Student: The target is a bacterial limonene-1,2-epoxide hydrolase domain-containing protein, and the binder is a nanobody.

Target sequence: MTPLETVNAFIQALENRNVDAAVALVSDNCEYDNVPMGKVFGPEAISTMLKPMIEGCSEVAWPVHREAATGNYVFNERTDKFHMPFGWLEIPVTGVWEVIDGKITLWRDYFDMQTYLKQLPSA

Starting design: QLQLVESGGGLVQAGGSLRLSCTASGSTSSAGWFRQGPGKEREFVAYIVVAGGRTYYADSVKGRFTISRDNAKNTLYLQMNSLKSEDTAVYYCAAPKGGGSPFDAVWGKGTRVTVSS

Computed backbone of the complex, before any changes:
Amino acid sequence: MTPLETVNAFIQALENRNVDAAVALVSDNCEYDNVPMGKVFGPEAISTMLKPMIEGCSEVAWPVHREAATGNYVFNERTDKFHMPFGWLEIPVTGVWEVIDGKITLWRDYFDMQTYLKQLPSA
Amino acid sequence: QLQLVESGGGLVQAGGSLRLSCTASGSTSSAGWFRQGPGKEREFVAYIVVAGGRTYYADSVKGRFTISRDNAKNTLYLQMNSLKSEDTAVYYCAAPKGGGSPFDAVWGKGTRVTVSS
């Protein structure tokens, strides 16, 4: 798979709410950088971060509006949508990715933290 | 399981100050304060990420409130200065159970702040 195909397969796995399939596409040392929140490394840490979000919602949709690839790098502009029990959460995100030997080695997401925090409801 | 206990609420005059504390039973990667005023939905107030020490504030409290953290004590603070009547609310602390996502959060029971004019 090309770097672009690898990244889009990762997104599709998350849209299918299959975190295990998604983290199978990351390298052992993959840097997951949620820029406003900080970094974690590797498939176990990434799975631990993603499962509560992905498994806590009834639908995951991450439409990619624009994308480009150059060498091992992939860039996308997307909206990460999660259908939570309280309603839809929608976060505009720009992602920078690196793919080496068919594995994601970098996943860096830029987003506005206040847009994220303002959507967190009281239970 | 992670537990959060707020303290420091009370009655204060407009223009006054209070410091809220939230003690966690274990370490957290991030934590924040939310509040629910009379007849209102719970709203974001302030948030801190331990890595890098980044802080975030609701526009209504910027310049008046300061969030901070003592990692050795697993304690989150909210210093509230120049208090206004509209700051009257129950203040809750929240932290993610794991992985850093606030959506899977543990919430405290809350501490009441009343600002009298």

How does this design sit on the target?

Tutor: All the structures and effects here come from computation, with no experimental measurement. Numbering runs sequentially along each chain, without an antibody scheme.

The binder's Phe44, Tyr47 and Tyr56 cover a helical stretch of the target bearing Met113, Gln114 and Leu117. Arg54 and Tyr56 hydrogen-bond to the backbone of a target loop, at Val35 and Pro36 respectively. Val49 and Pro102 rest against target Met37, while Phe103 meets target Met53, Leu89 and Tyr116. This is our working design until a variant beats it.

Student: The first step changes the binder's Tyr47 to Gln, Gly99 to Met and Ser101 to Thr. What happens?

Tutor: Predicted binding is much weaker. Tyr47 normally lies against target Met113 and Leu117, whereas the other positions only graze the surface. Losing the ring may matter, but the variant cannot be placed reliably, and the substitutions cannot be separated.

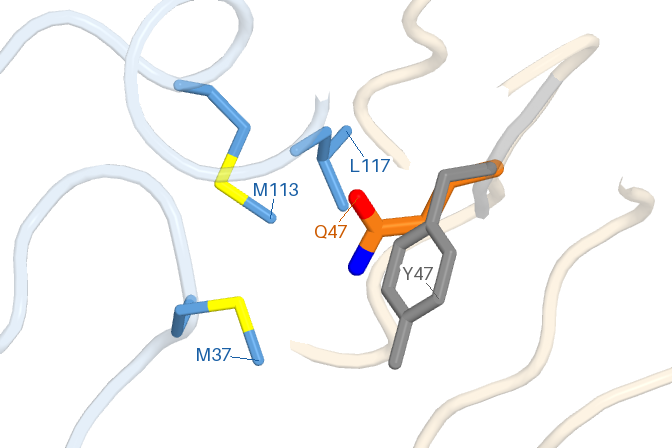
Tyr47 to Gln is overlaid on the earlier pose, with the old side chain gray, the new one orange, and target Met37, Met113 and Leu117 blue. Each close-up shows one of several predicted models, with close polar atoms joined by dashes; only those that persist from model to model count as bonds in the text.

Student: What about Tyr47 to Phe with Pro102 to Asn?

Tutor: The pair comes out far behind in the prediction, with no dependable pose. Phe keeps the ring but drops the hydroxyl, and Asn puts a polar group where proline meets target Met37 and Tyr116. Either could be responsible.

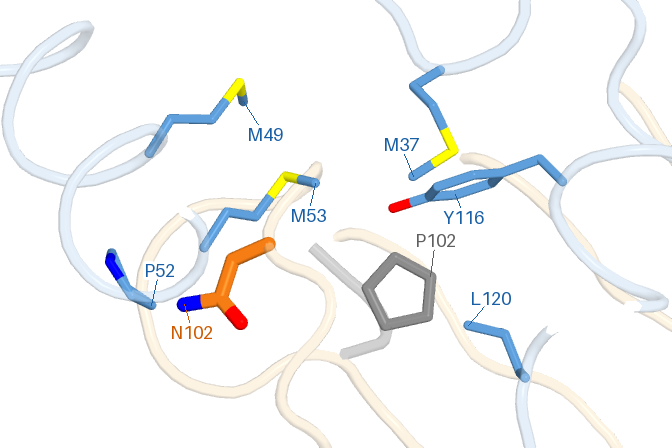
Pro102 to Asn is overlaid on the earlier pose, near target Met37, Met53 and Tyr116.

Student: And Tyr47 to Ile, Gly99 to Leu and Asp104 to Ile?

Tutor: This set is predicted to be very harmful. A branched side chain replaces the flat ring beside target Met113 and Leu117, and two marginal positions turn greasy. No convincing complex forms in the model, so simply adding aliphatic groups seems insufficient.

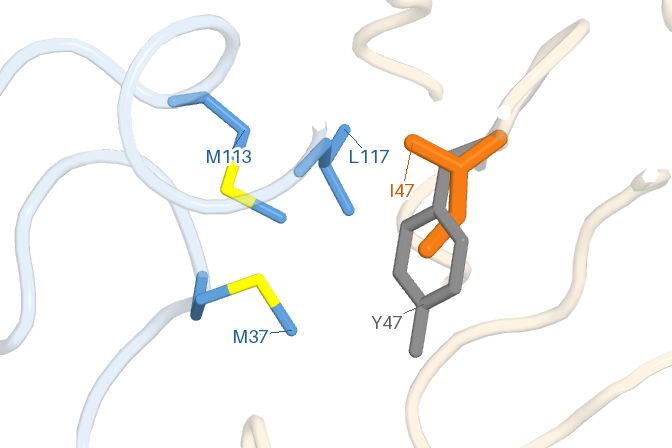
Tyr47 to Ile is shown with target Met37, Met113 and Leu117.

Student: How does Val49 to Trp fare alone?

Tutor: It falls far behind in the prediction. Valine fits against target Met37, but with tryptophan the binder's placement becomes uncertain. The likely reading is that this spot lacks room for a bulky indole.

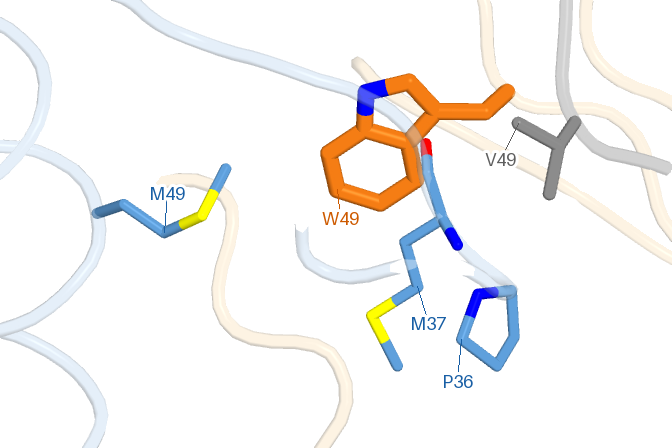
Val49 to Trp appears beside target Pro36, Met37 and Met49.

Student: What does Gly100 to Ser do?

Tutor: It is predicted to be harmless, but brings no gain and is not kept. Both residues merely brush target Met37 and Met49, so a small side chain seems to be tolerated here.

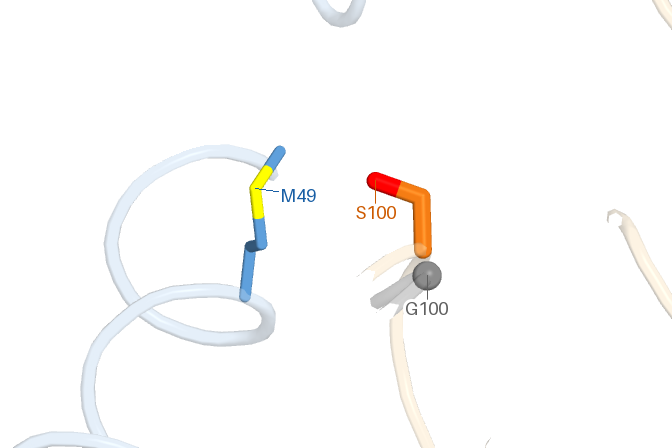
Gly100 to Ser is drawn with target Met49.

Student: Suppose we change Arg54 to Met and Pro102 to Lys.

Tutor: Predicted binding weakens sharply, and the pose is unresolved. Methionine's side chain cannot reproduce arginine's hydrogen bond to the backbone of target Val35, and lysine brings a charge toward target Met37 and Tyr116. Both are plausible costs.

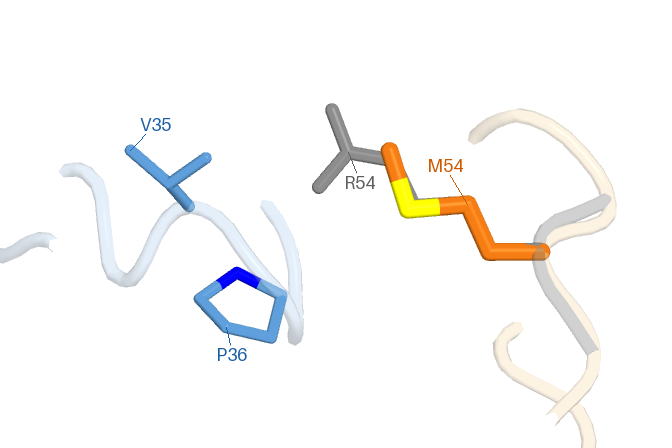
Arg54 to Met is superimposed on the earlier pose, beside target Val35 and Pro36.

Student: What comes of Tyr47 to Met, Arg54 to Phe and Asp104 to Ser?

Tutor: Together they are predicted to be strongly harmful. They remove both the ring on the target helix and the hydrogen-bond donor to target Val35, while Asp104 has only a faint contact to lose. With no trustworthy pose, the blame remains an inference.

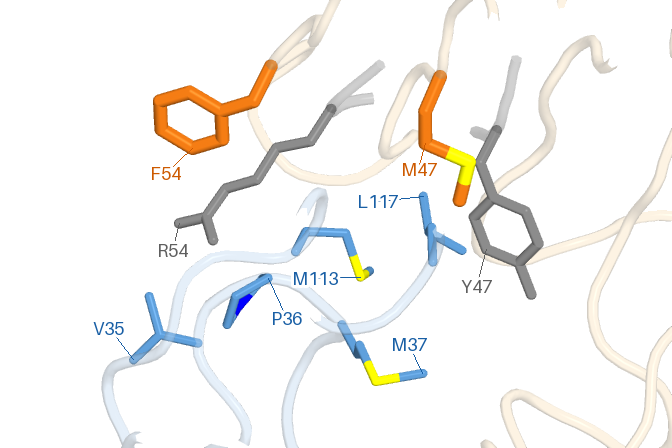
Tyr47 to Met and Arg54 to Phe are shown with target Val35, Pro36, Met113 and Leu117.

Student: And Gly99 to Thr?

Tutor: It comes out about level in the prediction and is not carried forward. Glycine skims target Thr48 and Met49, and threonine skims Thr48 and Pro52. The binder's Trp107 gains a hydrogen bond to the backbone of target Pro121, without a clear overall benefit.

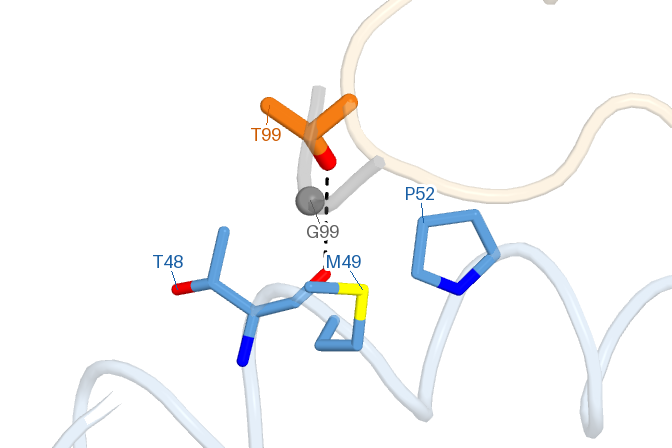
Gly99 to Thr appears with target Thr48, Met49 and Pro52.

Student: How about Gly100 to Asp, Phe103 to Tyr and Asp104 to Tyr?

Tutor: Predicted binding is far weaker. Phe103 sits among target Met53, Leu89 and Tyr116, a largely nonpolar setting where a hydroxyl may be costly to bury. The neighbouring charge and bulk could also interfere, and the model offers no firm pose to settle it.

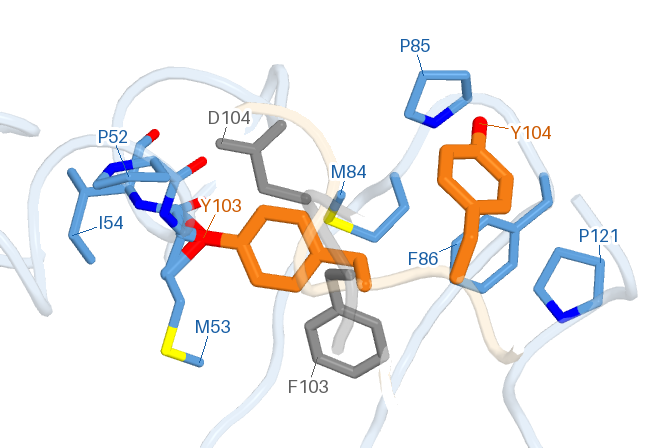
Phe103 to Tyr and Asp104 to Tyr are drawn near target Pro52, Met53, Met84 and Phe86.

Student: What happens with Ser29 to Tyr and Phe103 to Leu?

Tutor: Predicted binding is essentially unchanged, so the working design stays. Position 29 makes no lasting contact with either side chain. Leu103 retains target Met53, Leu89 and Tyr116 and also reaches Leu120, suggesting that this patch accepts a nonpolar group without a ring.

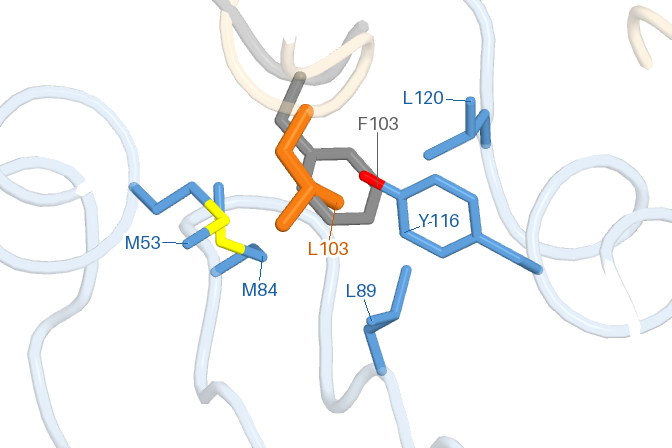
Phe103 to Leu is shown among target Met53, Met84, Leu89, Tyr116 and Leu120.

Student: And Tyr47 to Met by itself?

Tutor: That alone is predicted to be very harmful, leaving no reliable placement. Methionine is hydrophobic, yet its flexible chain apparently cannot replace tyrosine's broad face against target Met113 and Leu117. This fits the earlier losses involving position 47, though it does not clear the substitutions that accompany them.

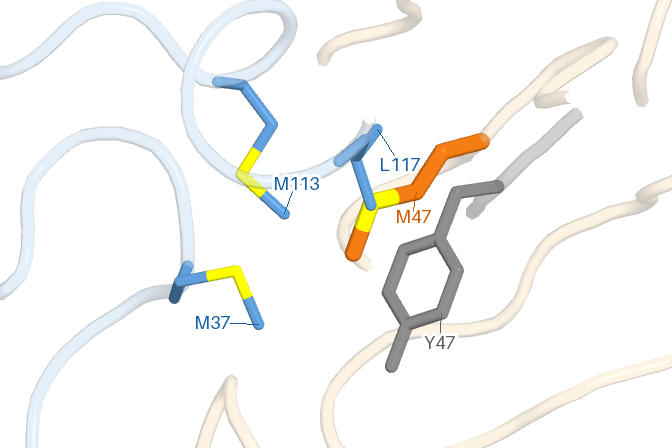
Tyr47 to Met appears against target Met37, Met113 and Leu117.

Student: What about Ser30 to Ala, Pro102 to Gln and Phe103 to Leu?

Tutor: The prediction puts this variant far behind, with its pose in doubt. Ser30 hardly reaches the target, and Leu103 is tolerated in another combination. Suspicion therefore falls on polar Gln102 replacing proline beside target Met37 and Tyr116, although it is not isolated.

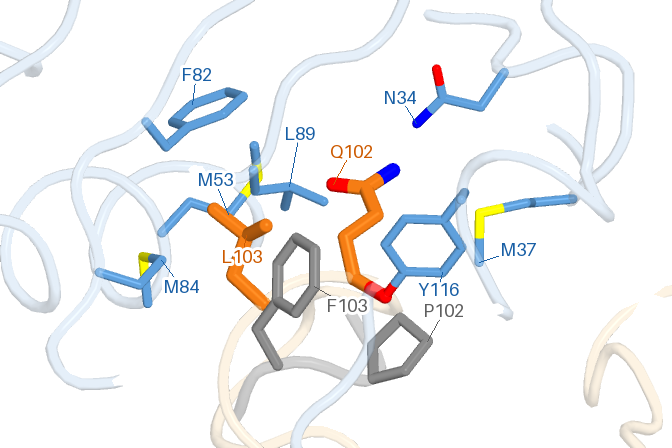
Phe103 to Leu and Pro102 to Gln are drawn with target Met37, Met53, Leu89 and Tyr116.

Student: How does Ser30 to Gly compare?

Tutor: It is predicted to be neutral and is not retained. Serine's glancing contact with target Met37 disappears, which suggests that it contributes little.

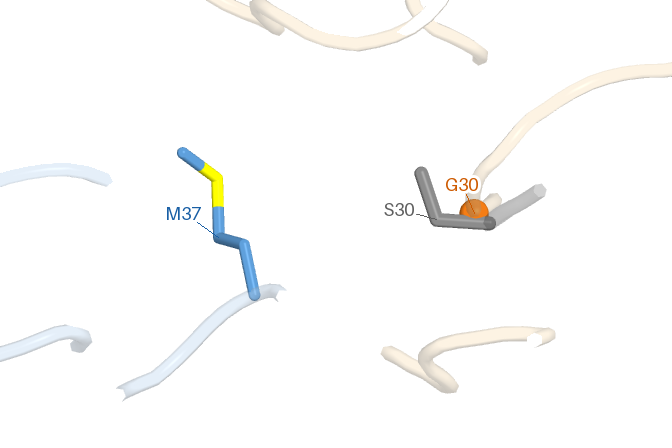
Ser30 to Gly is shown near target Met37.

Student: What does Pro102 to Met do?

Tutor: Predicted binding is much stronger, and this becomes the working design. Where proline meets target Met37 and Tyr116, methionine lies against Leu120 instead, and the binder's Phe103 gains target Met84. A flexible nonpolar chain may let the loop settle differently on this greasy surface. Asn, Lys and Gln are far more polar, though each appears only in combinations.

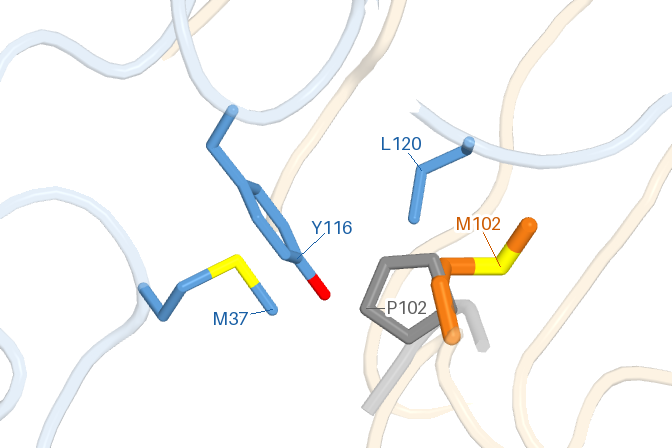
Pro102 to Met appears with target Met37, Tyr116 and Leu120.

Student: From there, what about Pro96 to Ile with Met102 to Pro?

Tutor: The pair comes out ahead in the prediction, and both are carried forward. Ile96 lightly touches target Tyr116, where Pro96 has no steady contact. The restored Pro102 trades target Leu120 for Met53 and Tyr116, and its backbone hydrogen-bonds to that tyrosine.

Elsewhere, binder Phe34 gains target Leu117, Ala105 gains target Leu120, and Trp107 hydrogen-bonds to the backbone of target Pro121. Binder Arg42 and Asp104 lose their packing on target Pro121 and Pro52 respectively. Since the result differs from the start only by Ile96, releasing proline's backbone constraint there may improve the whole loop's fit.

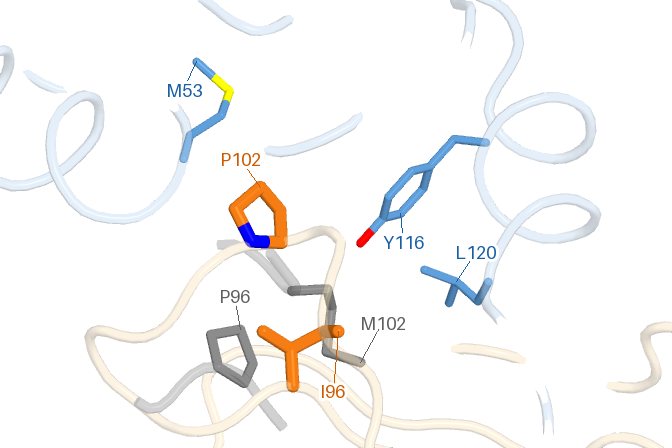
Met102 to Pro and Pro96 to Ile are shown with target Met53, Tyr116 and Leu120.

Student: And Ile96 to Trp with Pro102 to Met?

Tutor: This step is predicted to be very harmful, so Ile96 and Pro102 stay. Trp96 meets target Met37, and Met102 adds target Met37 and Phe111 to proline's contacts. However, binder Val49 loses target Met37, Ala105 loses target Leu120, and Trp107 loses its hydrogen bond. Because Met102 helps in another background, the bulky tryptophan may be displacing its neighbours. Richer local packing can come at the expense of the wider interface.

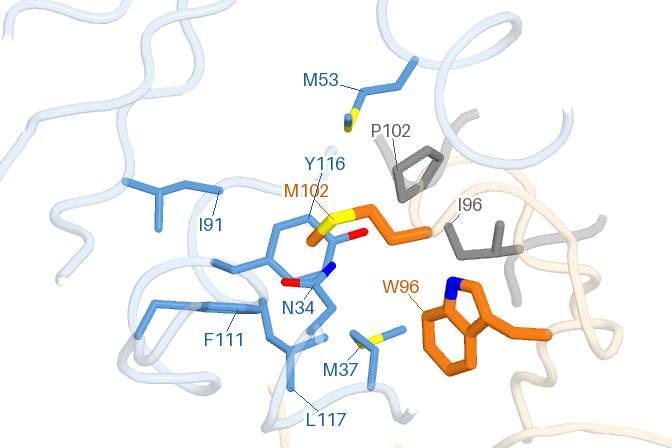
Pro102 to Met and Ile96 to Trp are drawn among target Met37, Met53, Phe111 and Tyr116.

Student: What follows from Ser29 to Tyr, Gly98 to Glu and Ala105 to Pro?

Tutor: Predicted binding is stronger, and all three enter the working design. Tyr29 lies against target Met37 and Met49, contacts that serine lacks, as does tyrosine in the earlier pairing with Leu103. Pro105 keeps alanine's contact with target Leu120 and adds Pro121. Position 98 has no steady contact before or after. The added packing plausibly explains the gain, but no single substitution can take the credit.

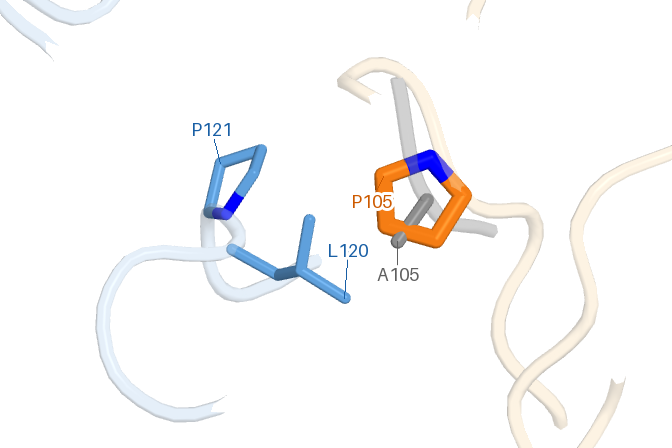
Ala105 to Pro appears beside target Leu120 and Pro121.

Student: Which design ranks best overall?

Tutor: That one, far ahead of the start in the prediction and with a confidently modelled interface. It carries Ser29 to Tyr, Pro96 to Ile, Gly98 to Glu and Ala105 to Pro.

Final design: QLQLVESGGGLVQAGGSLRLSCTASGSTYSAGWFRQGPGKEREFVAYIVVAGGRTYYADSVKGRFTISRDNAKNTLYLQMNSLKSEDTAVYYCAAIKEGGSPFDPVWGKGTRVTVSS

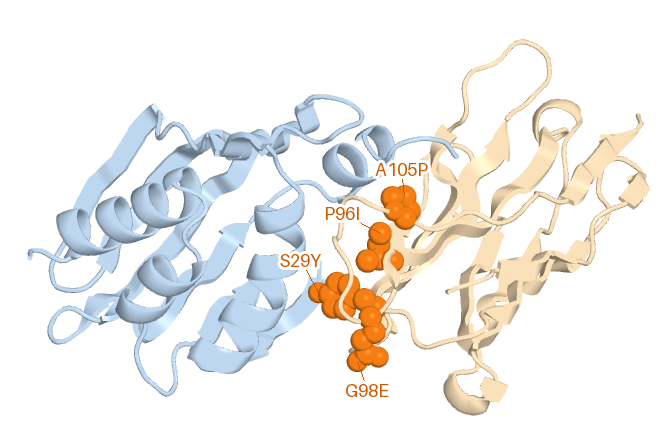
The whole final complex shows the target in pale blue and the binder in pale orange, with side chains that differ from the start as orange spheres.

Student: So what does this target want from a binder?

Tutor: The predictions favor nonpolar packing on its methionine- and leucine-rich surface, supported by hydrogen bonds to its loop backbones. On the binder, that means aromatic side chains at 34, 44, 47 and 56 against the helix, with the clearest evidence for Tyr47, and a compact Val49 beside target Met37. Arg54 and Tyr56 bond to one target loop, and Arg42 and Trp107 to the backbone at target Leu120 and Pro121.

They also favor Phe or Leu at binder position 103 and a nonpolar residue at 102, with the best results from Pro102 alongside Ile96. Tyr29 and Pro105 extend the packing in that setting, while small changes at 30, 99 and 100 make little difference. They argue against replacing Tyr47 or putting tryptophan at 49 and, less certainly because the evidence comes from combinations, against tryptophan at 96, polar groups at 102 or 103, and losing Arg54.